Interface substitutions in an antibody Fv designed against PilZ

The target was the pilus assembly protein PilZ from Burkholderiales, possibly a single domain of it: MSGPSSTSTSAGPRPSVIQLVFRERGALYAAYIPAFTDGGLFVPTTRDYKLGDDIYLLLSLPDDIQRYPVAGKIAWITPPNASGGRTQGVGVKFPNDDKTRLLRVKIEEILGTAVSSAKPTQTL

The starting binder was an antibody Fv with heavy and light variable domains: VH: QVQLVQSGAEVKKPGSSVKVSCKASGGDKSSLQFHWVRQAPGQGLEWMGIIFVLLDIAYYNQRFKGRVTITADESTSTAYMELSSLRSEDTAVYYCAREEKLEGGAFVILVWGQGTLVTVSS VL: DIVMTQTPLSLSVTPGQPASISCRSSQSLVNIYGNSILHWYLQKPGQSPQLLIYEASNRASGVPDRFSGSGSGTDFTLKISRVEAEDVGVYYCMQYLELPNTFGQGTKLEIK

The site on PilZ comprised strand residues, including Val17 to Phe22, Pro44, Leu58, Ser60, Tyr68 and Pro69, and loops bearing Arg23, Arg47 and the stretch from Asp63 to Arg67. Binder residues are marked heavy or light throughout, and unmarked residues belong to PilZ. Numbering is sequential along each chain and follows no antibody scheme. All structures and effects on binding were predicted computationally, and none was measured. Each trial modified the best design so far, termed the template, and was compared with it.

1. With heavy Ile57 to Thr and light Tyr33 to Val, predicted binding came out weaker than for the template. Light Tyr33 had hydrogen-bonded to the backbone of Arg23 and Glu24 and rested against Arg23 and Ala27, whereas heavy Ile57 had only grazed Pro69. A valine side chain cannot form such bonds, which may explain the decline, but the variant could not be placed reliably on the target, so its contacts remained unknown.

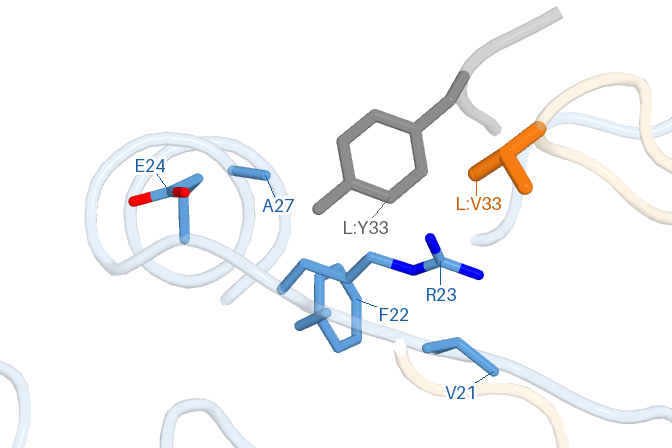
Light Tyr33 to Val near Arg23, Glu24 and Ala27, with the old side chain in gray, the new one in orange and target residues in blue. The close-ups each come from a single predicted structure, whose polar contacts are dashed; the discussion ignores those that don't recur across predictions.

2. The computed effect of heavy Phe107 to His on binding was an improvement, and the variant became the template. The phenylalanine, in CDR-H3, had lain against Val21, Ser60 and Arg67. Histidine kept the latter two contacts and added a hydrogen bond to Ser60. As the sole substitution it accounted for the gain, probably because its polar ring could both pack and pair with the serine hydroxyl.

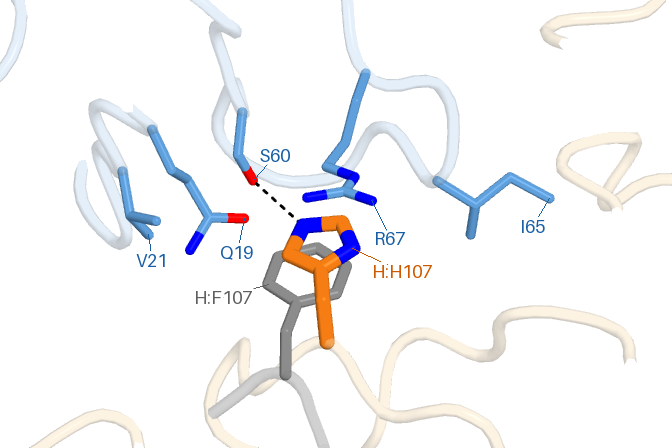
Heavy Phe107 to His near Val21, Ser60 and Arg67.

3. With heavy Leu54 to Phe and heavy Leu55 to Thr, the binder was expected to bind about as tightly as the template, which was retained. In CDR-H2, the phenylalanine reached Tyr68 and Lys106, where leucine had merely brushed Gln66. The threonine kept a backbone hydrogen bond to Lys99 but gave up packing against Gln66, Tyr68 and Pro69. Gain and loss may have cancelled.

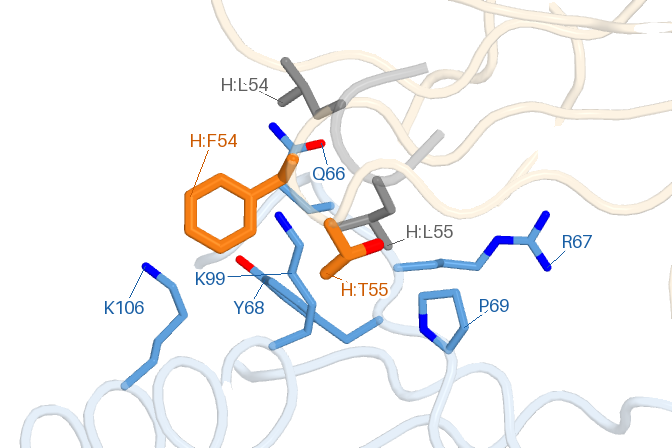
Heavy Leu54 to Phe and heavy Leu55 to Thr near Gln66, Tyr68, Pro69 and Lys106.

4. With heavy Ile57 to Ser and heavy Lys101 to Phe in place, the binder was predicted to fall far short of the template. Heavy Lys101, in CDR-H3, had hydrogen-bonded to Ser60 and the backbone of Leu61 and Asp64. Phenylalanine could only lean on Asp63 and Ile65. Heavy position 57 made little contact either way, so the lost bonds seemed the likelier cause, although the two effects were not separated.

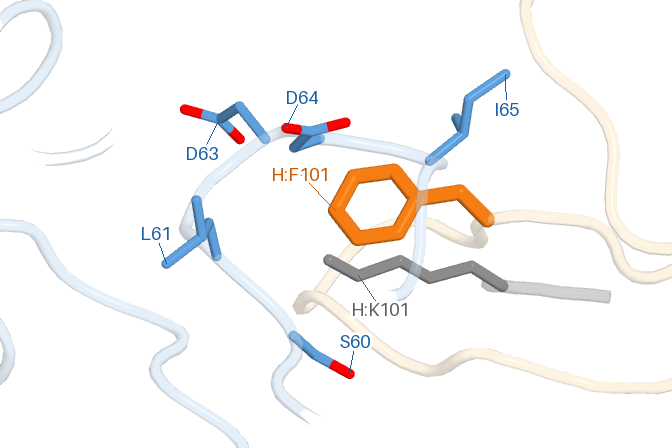
Heavy Lys101 to Phe near Ser60, Leu61, Asp64 and Ile65.

5. Two substitutions were made: heavy His107 to Phe and light Glu98 to Gln. The modelled outcome for binding was a steep decline. The reversion removed the hydrogen bond to Ser60 gained in trial 2. In CDR-L3, glutamine replaced a salt bridge to Arg47 with hydrogen bonds to Ser16 and Arg47, and the loss of charge plausibly added to the cost.

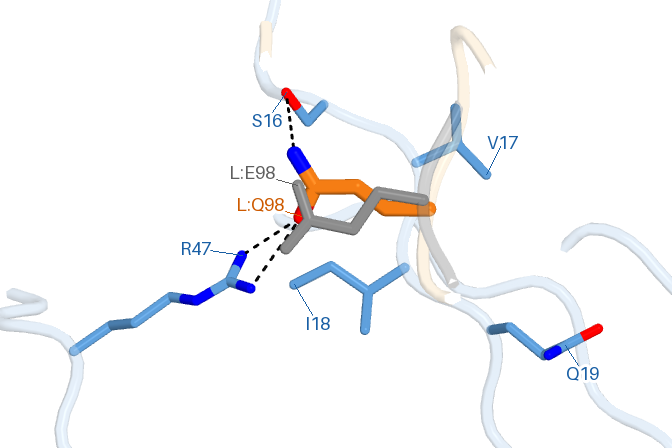
Light Glu98 to Gln near Ser16, Ile18 and Arg47.

6. With light Tyr33 to Glu and light Tyr96 to Phe, computed binding came out about equal to that of the template, and neither was adopted. The glutamate, in CDR-L1, exchanged a hydrogen bond to the Arg23 backbone for a salt bridge with its side chain. The phenylalanine, in CDR-L3, stayed against Arg67 but lost the tyrosine's hydrogen bond to it, perhaps offsetting the new charge pair.

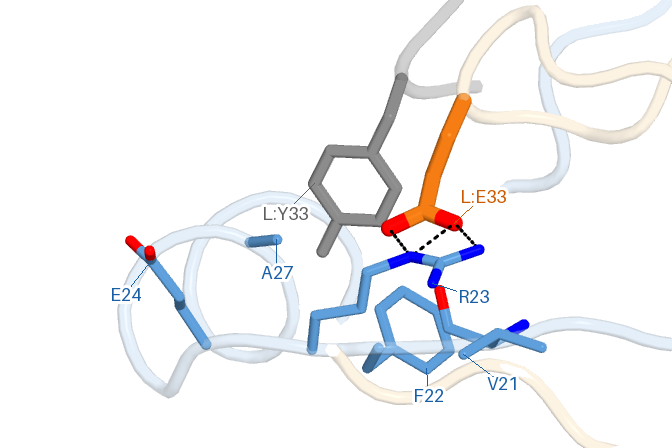
Light Tyr33 to Glu near Arg23 and Glu24.

7. The effect of heavy Leu54 to Gln and light Glu55 to Gln, judged against the template, was a reduction in predicted binding. Heavy position 54 scarcely met Gln66 before or after, and light position 55, in CDR-L2, lost only a marginal contact with Arg23. These contacts did not readily explain the result, although removing an acid near Arg23 may have weakened longer-range attraction.

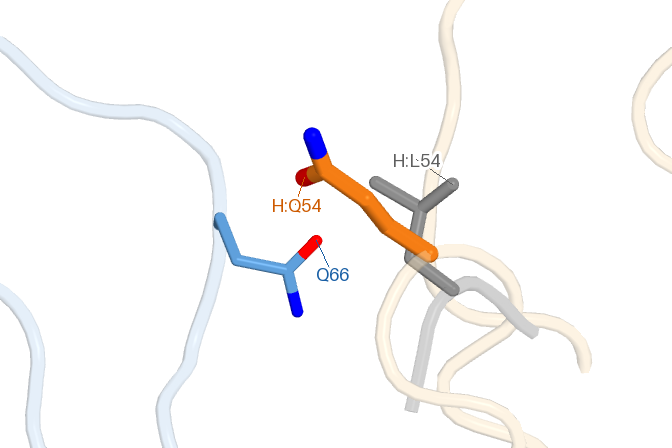
Heavy Leu54 to Gln near Gln66.

8. With heavy Gln33 to Leu and light Tyr96 to Gln, the binder was expected to bind far less tightly. The leucine, in CDR-H1, lay against Gln66 and Arg67 but lost the glutamine's hydrogen bond to Gln66. Light Gln96 made a backbone hydrogen bond to Gln19 and no longer engaged Arg67. Since phenylalanine had appeared tolerable there, losing the aromatic ring beside the arginine may have contributed.

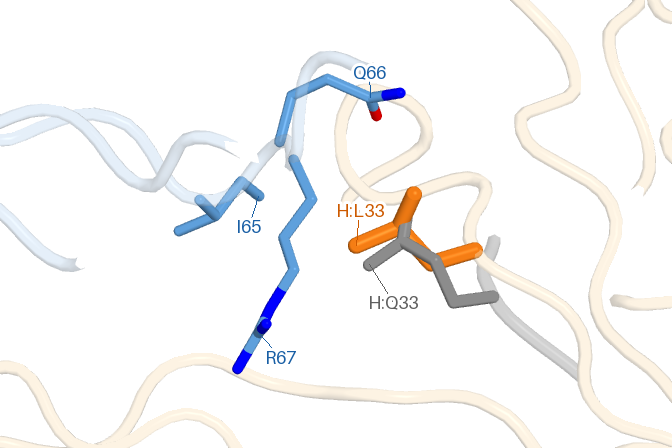
Heavy Gln33 to Leu near Gln66 and Arg67.

9. With heavy Leu55 to Met and light Ile32 to Asn in place, the binder outperformed the template in predicted binding, and both were carried forward. Methionine retained contact with Tyr68 and Pro69 and lay against Lys99 instead of Gln66. The asparagine, in CDR-L1, stayed on Leu20, left Phe22 and Pro44, and hydrogen-bonded to the Val21 backbone, as suits an amide beside an exposed strand. The pose also shifted, so the gain could not be assigned to any one change.

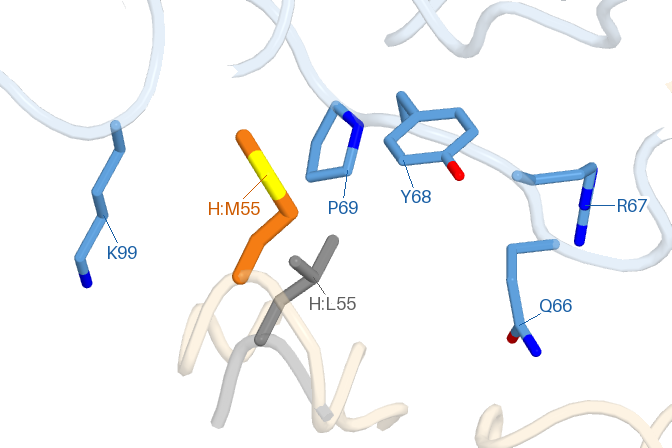
Heavy Leu55 to Met near Gln66, Tyr68, Pro69 and Lys99.

10. The binder next received heavy Ser31 to Ile and heavy Phe52 to Asp. The outcome was a large decline in computed binding. Heavy Phe52, in CDR-H2, had covered Leu58, Arg67 and Pro69, whereas aspartate offered only a hydrogen bond to Gln66, and the pose moved. Heavy position 31 lost only glancing contacts with Ile65 and Gln66. Placing a small charged group at a largely hydrophobic patch was probably the greater penalty.

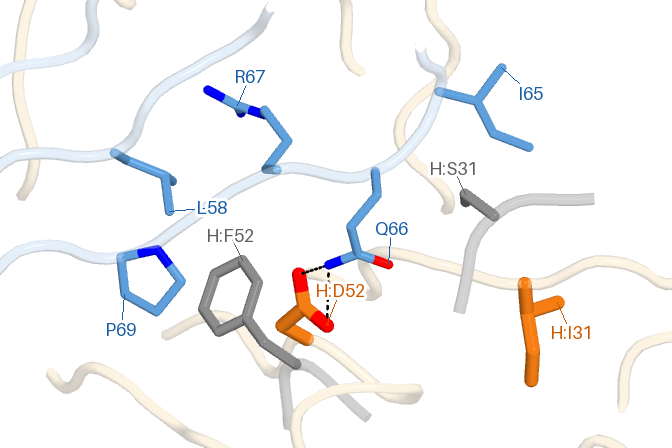
Heavy Ser31 to Ile and heavy Phe52 to Asp near Leu58, Gln66, Arg67 and Pro69.

11. With light Tyr33 to Asp and light Tyr96 to Phe, predicted binding came out stronger than for the template, and both were kept. Aspartate formed a salt bridge with Arg23, against which the tyrosine had by then only rested. Phenylalanine again preserved packing on Arg67 without the hydrogen bond. Elsewhere, heavy Lys101 and heavy His107 recovered contacts with Ser60 lost in trial 9. The contrast with trial 6 could reflect either the shorter acid or the altered template.

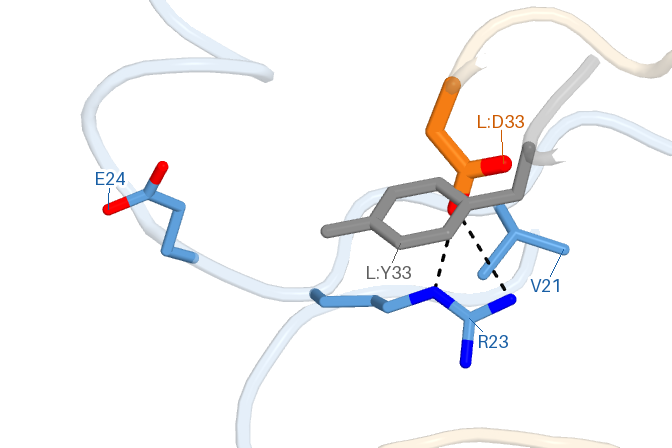
Light Tyr33 to Asp near Val21, Arg23 and Glu24.

12. The modelled effect of heavy Gly105 to Asp and heavy His107 to Tyr on binding was a marked reduction. Aspartate met Arg23, which glycine had only skimmed, but formed no salt bridge. Tyrosine kept the bond to Ser60 and added others to the backbone from Asp64 to Gln66, while heavy Lys101 lost its hold on Ser60 and Ile65. The larger ring may have displaced the lysine, or CDR-H3 may have needed the flexibility of glycine.

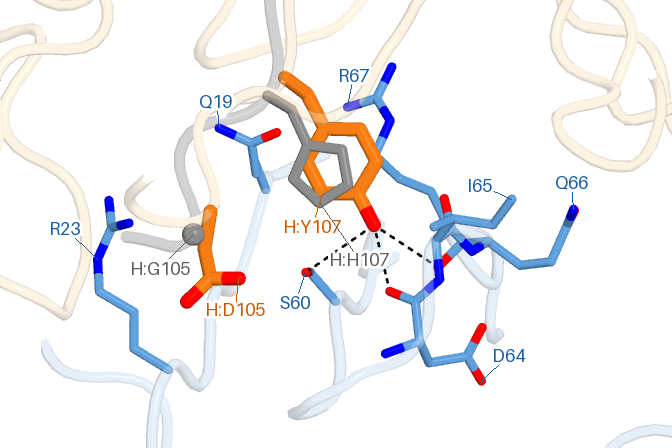
Heavy Gly105 to Asp and heavy His107 to Tyr near Arg23, Ser60, Ile65 and Arg67.

13. With heavy Tyr59 to Arg and light Asn32 to Tyr, the binder was expected to bind much less tightly. Heavy Tyr59, in CDR-H2, had sat against Val17 and Pro69, whereas arginine hardly reached Tyr56. Light Tyr32 contacted Leu20, Phe22 and Pro44 but lacked the hydrogen bond to the Val21 backbone. Either loss could have been responsible.

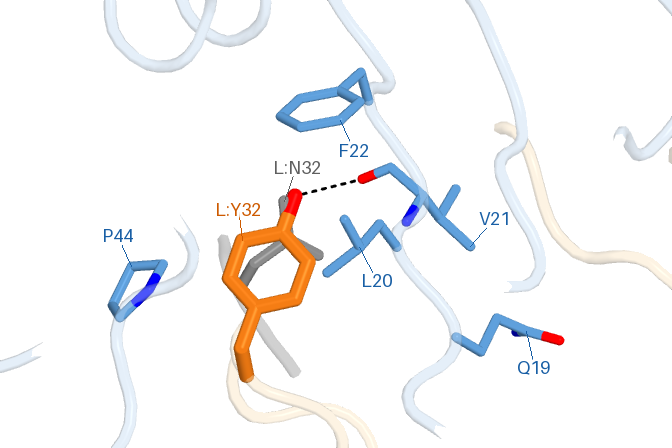
Light Asn32 to Tyr near Leu20, Val21, Phe22 and Pro44.

14. With heavy Lys101 to Leu in place, the binder was predicted to underperform the template. Like phenylalanine in trial 4, leucine touched Asp63 and Ile65 but could not bond to Ser60 or the backbone of Leu61 and Asp64. This lone substitution suggested that the lysine's amino group mattered more than nonpolar bulk.

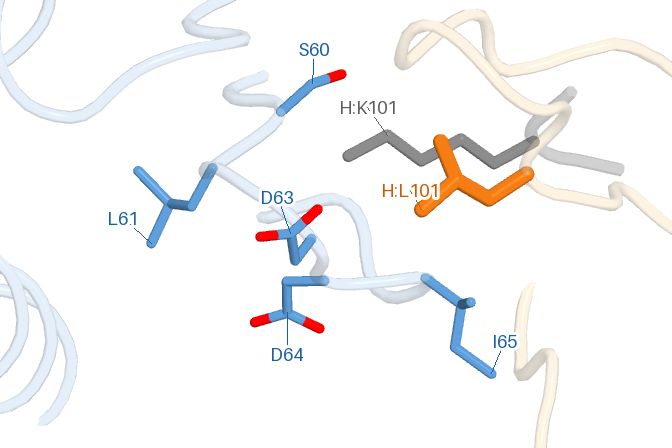
Heavy Lys101 to Leu near Ser60, Leu61, Asp64 and Ile65.

The best design came from trial 11 and was predicted to bind far better than the starting Fv, with a confidently modelled interface. It carried heavy Leu55 to Met, heavy Phe107 to His, light Ile32 to Asn, light Tyr33 to Asp and light Tyr96 to Phe.

Its sequence was: VH: QVQLVQSGAEVKKPGSSVKVSCKASGGDKSSLQFHWVRQAPGQGLEWMGIIFVLMDIAYYNQRFKGRVTITADESTSTAYMELSSLRSEDTAVYYCAREEKLEGGAHVILVWGQGTLVTVSS VL: DIVMTQTPLSLSVTPGQPASISCRSSQSLVNNDGNSILHWYLQKPGQSPQLLIYEASNRASGVPDRFSGSGSGTDFTLKISRVEAEDVGVYYCMQFLELPNTFGQGTKLEIK

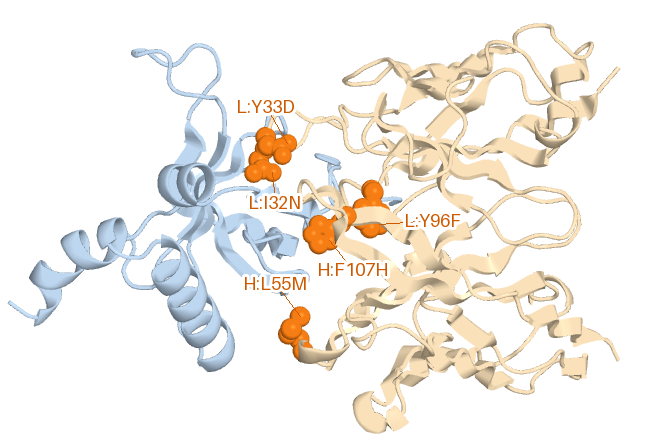
The final complex, with PilZ in pale blue, the binder in pale orange and side chains differing from the start as orange spheres.

Overall, the predictions favored hydrogen-bonding side chains facing Ser60 and the adjoining loop. Heavy Lys101 and heavy His107 filled this role and were the only choices tested in isolation. Paired substitutions suggested aromatic rings at heavy 52 and heavy 59 over Val17, Leu58 and Pro69, and at light 96 against Arg67, which also formed a salt bridge with heavy Glu99. They likewise pointed to a flexible hydrophobic residue at heavy 55, a small amide at light 32 for the Val21 backbone, acids at light 33 and light 55 near Arg23, and another at light 98 for Arg47. Light Leu97 and light Leu99, never varied, paired backbone to backbone with Gln19 and Val17. The predictions disfavored designs that put charges on the hydrophobic patch, neutralized acids facing arginines, or exchanged the polar residues of CDR-H3 for nonpolar or bulkier ones, even when new contacts appeared.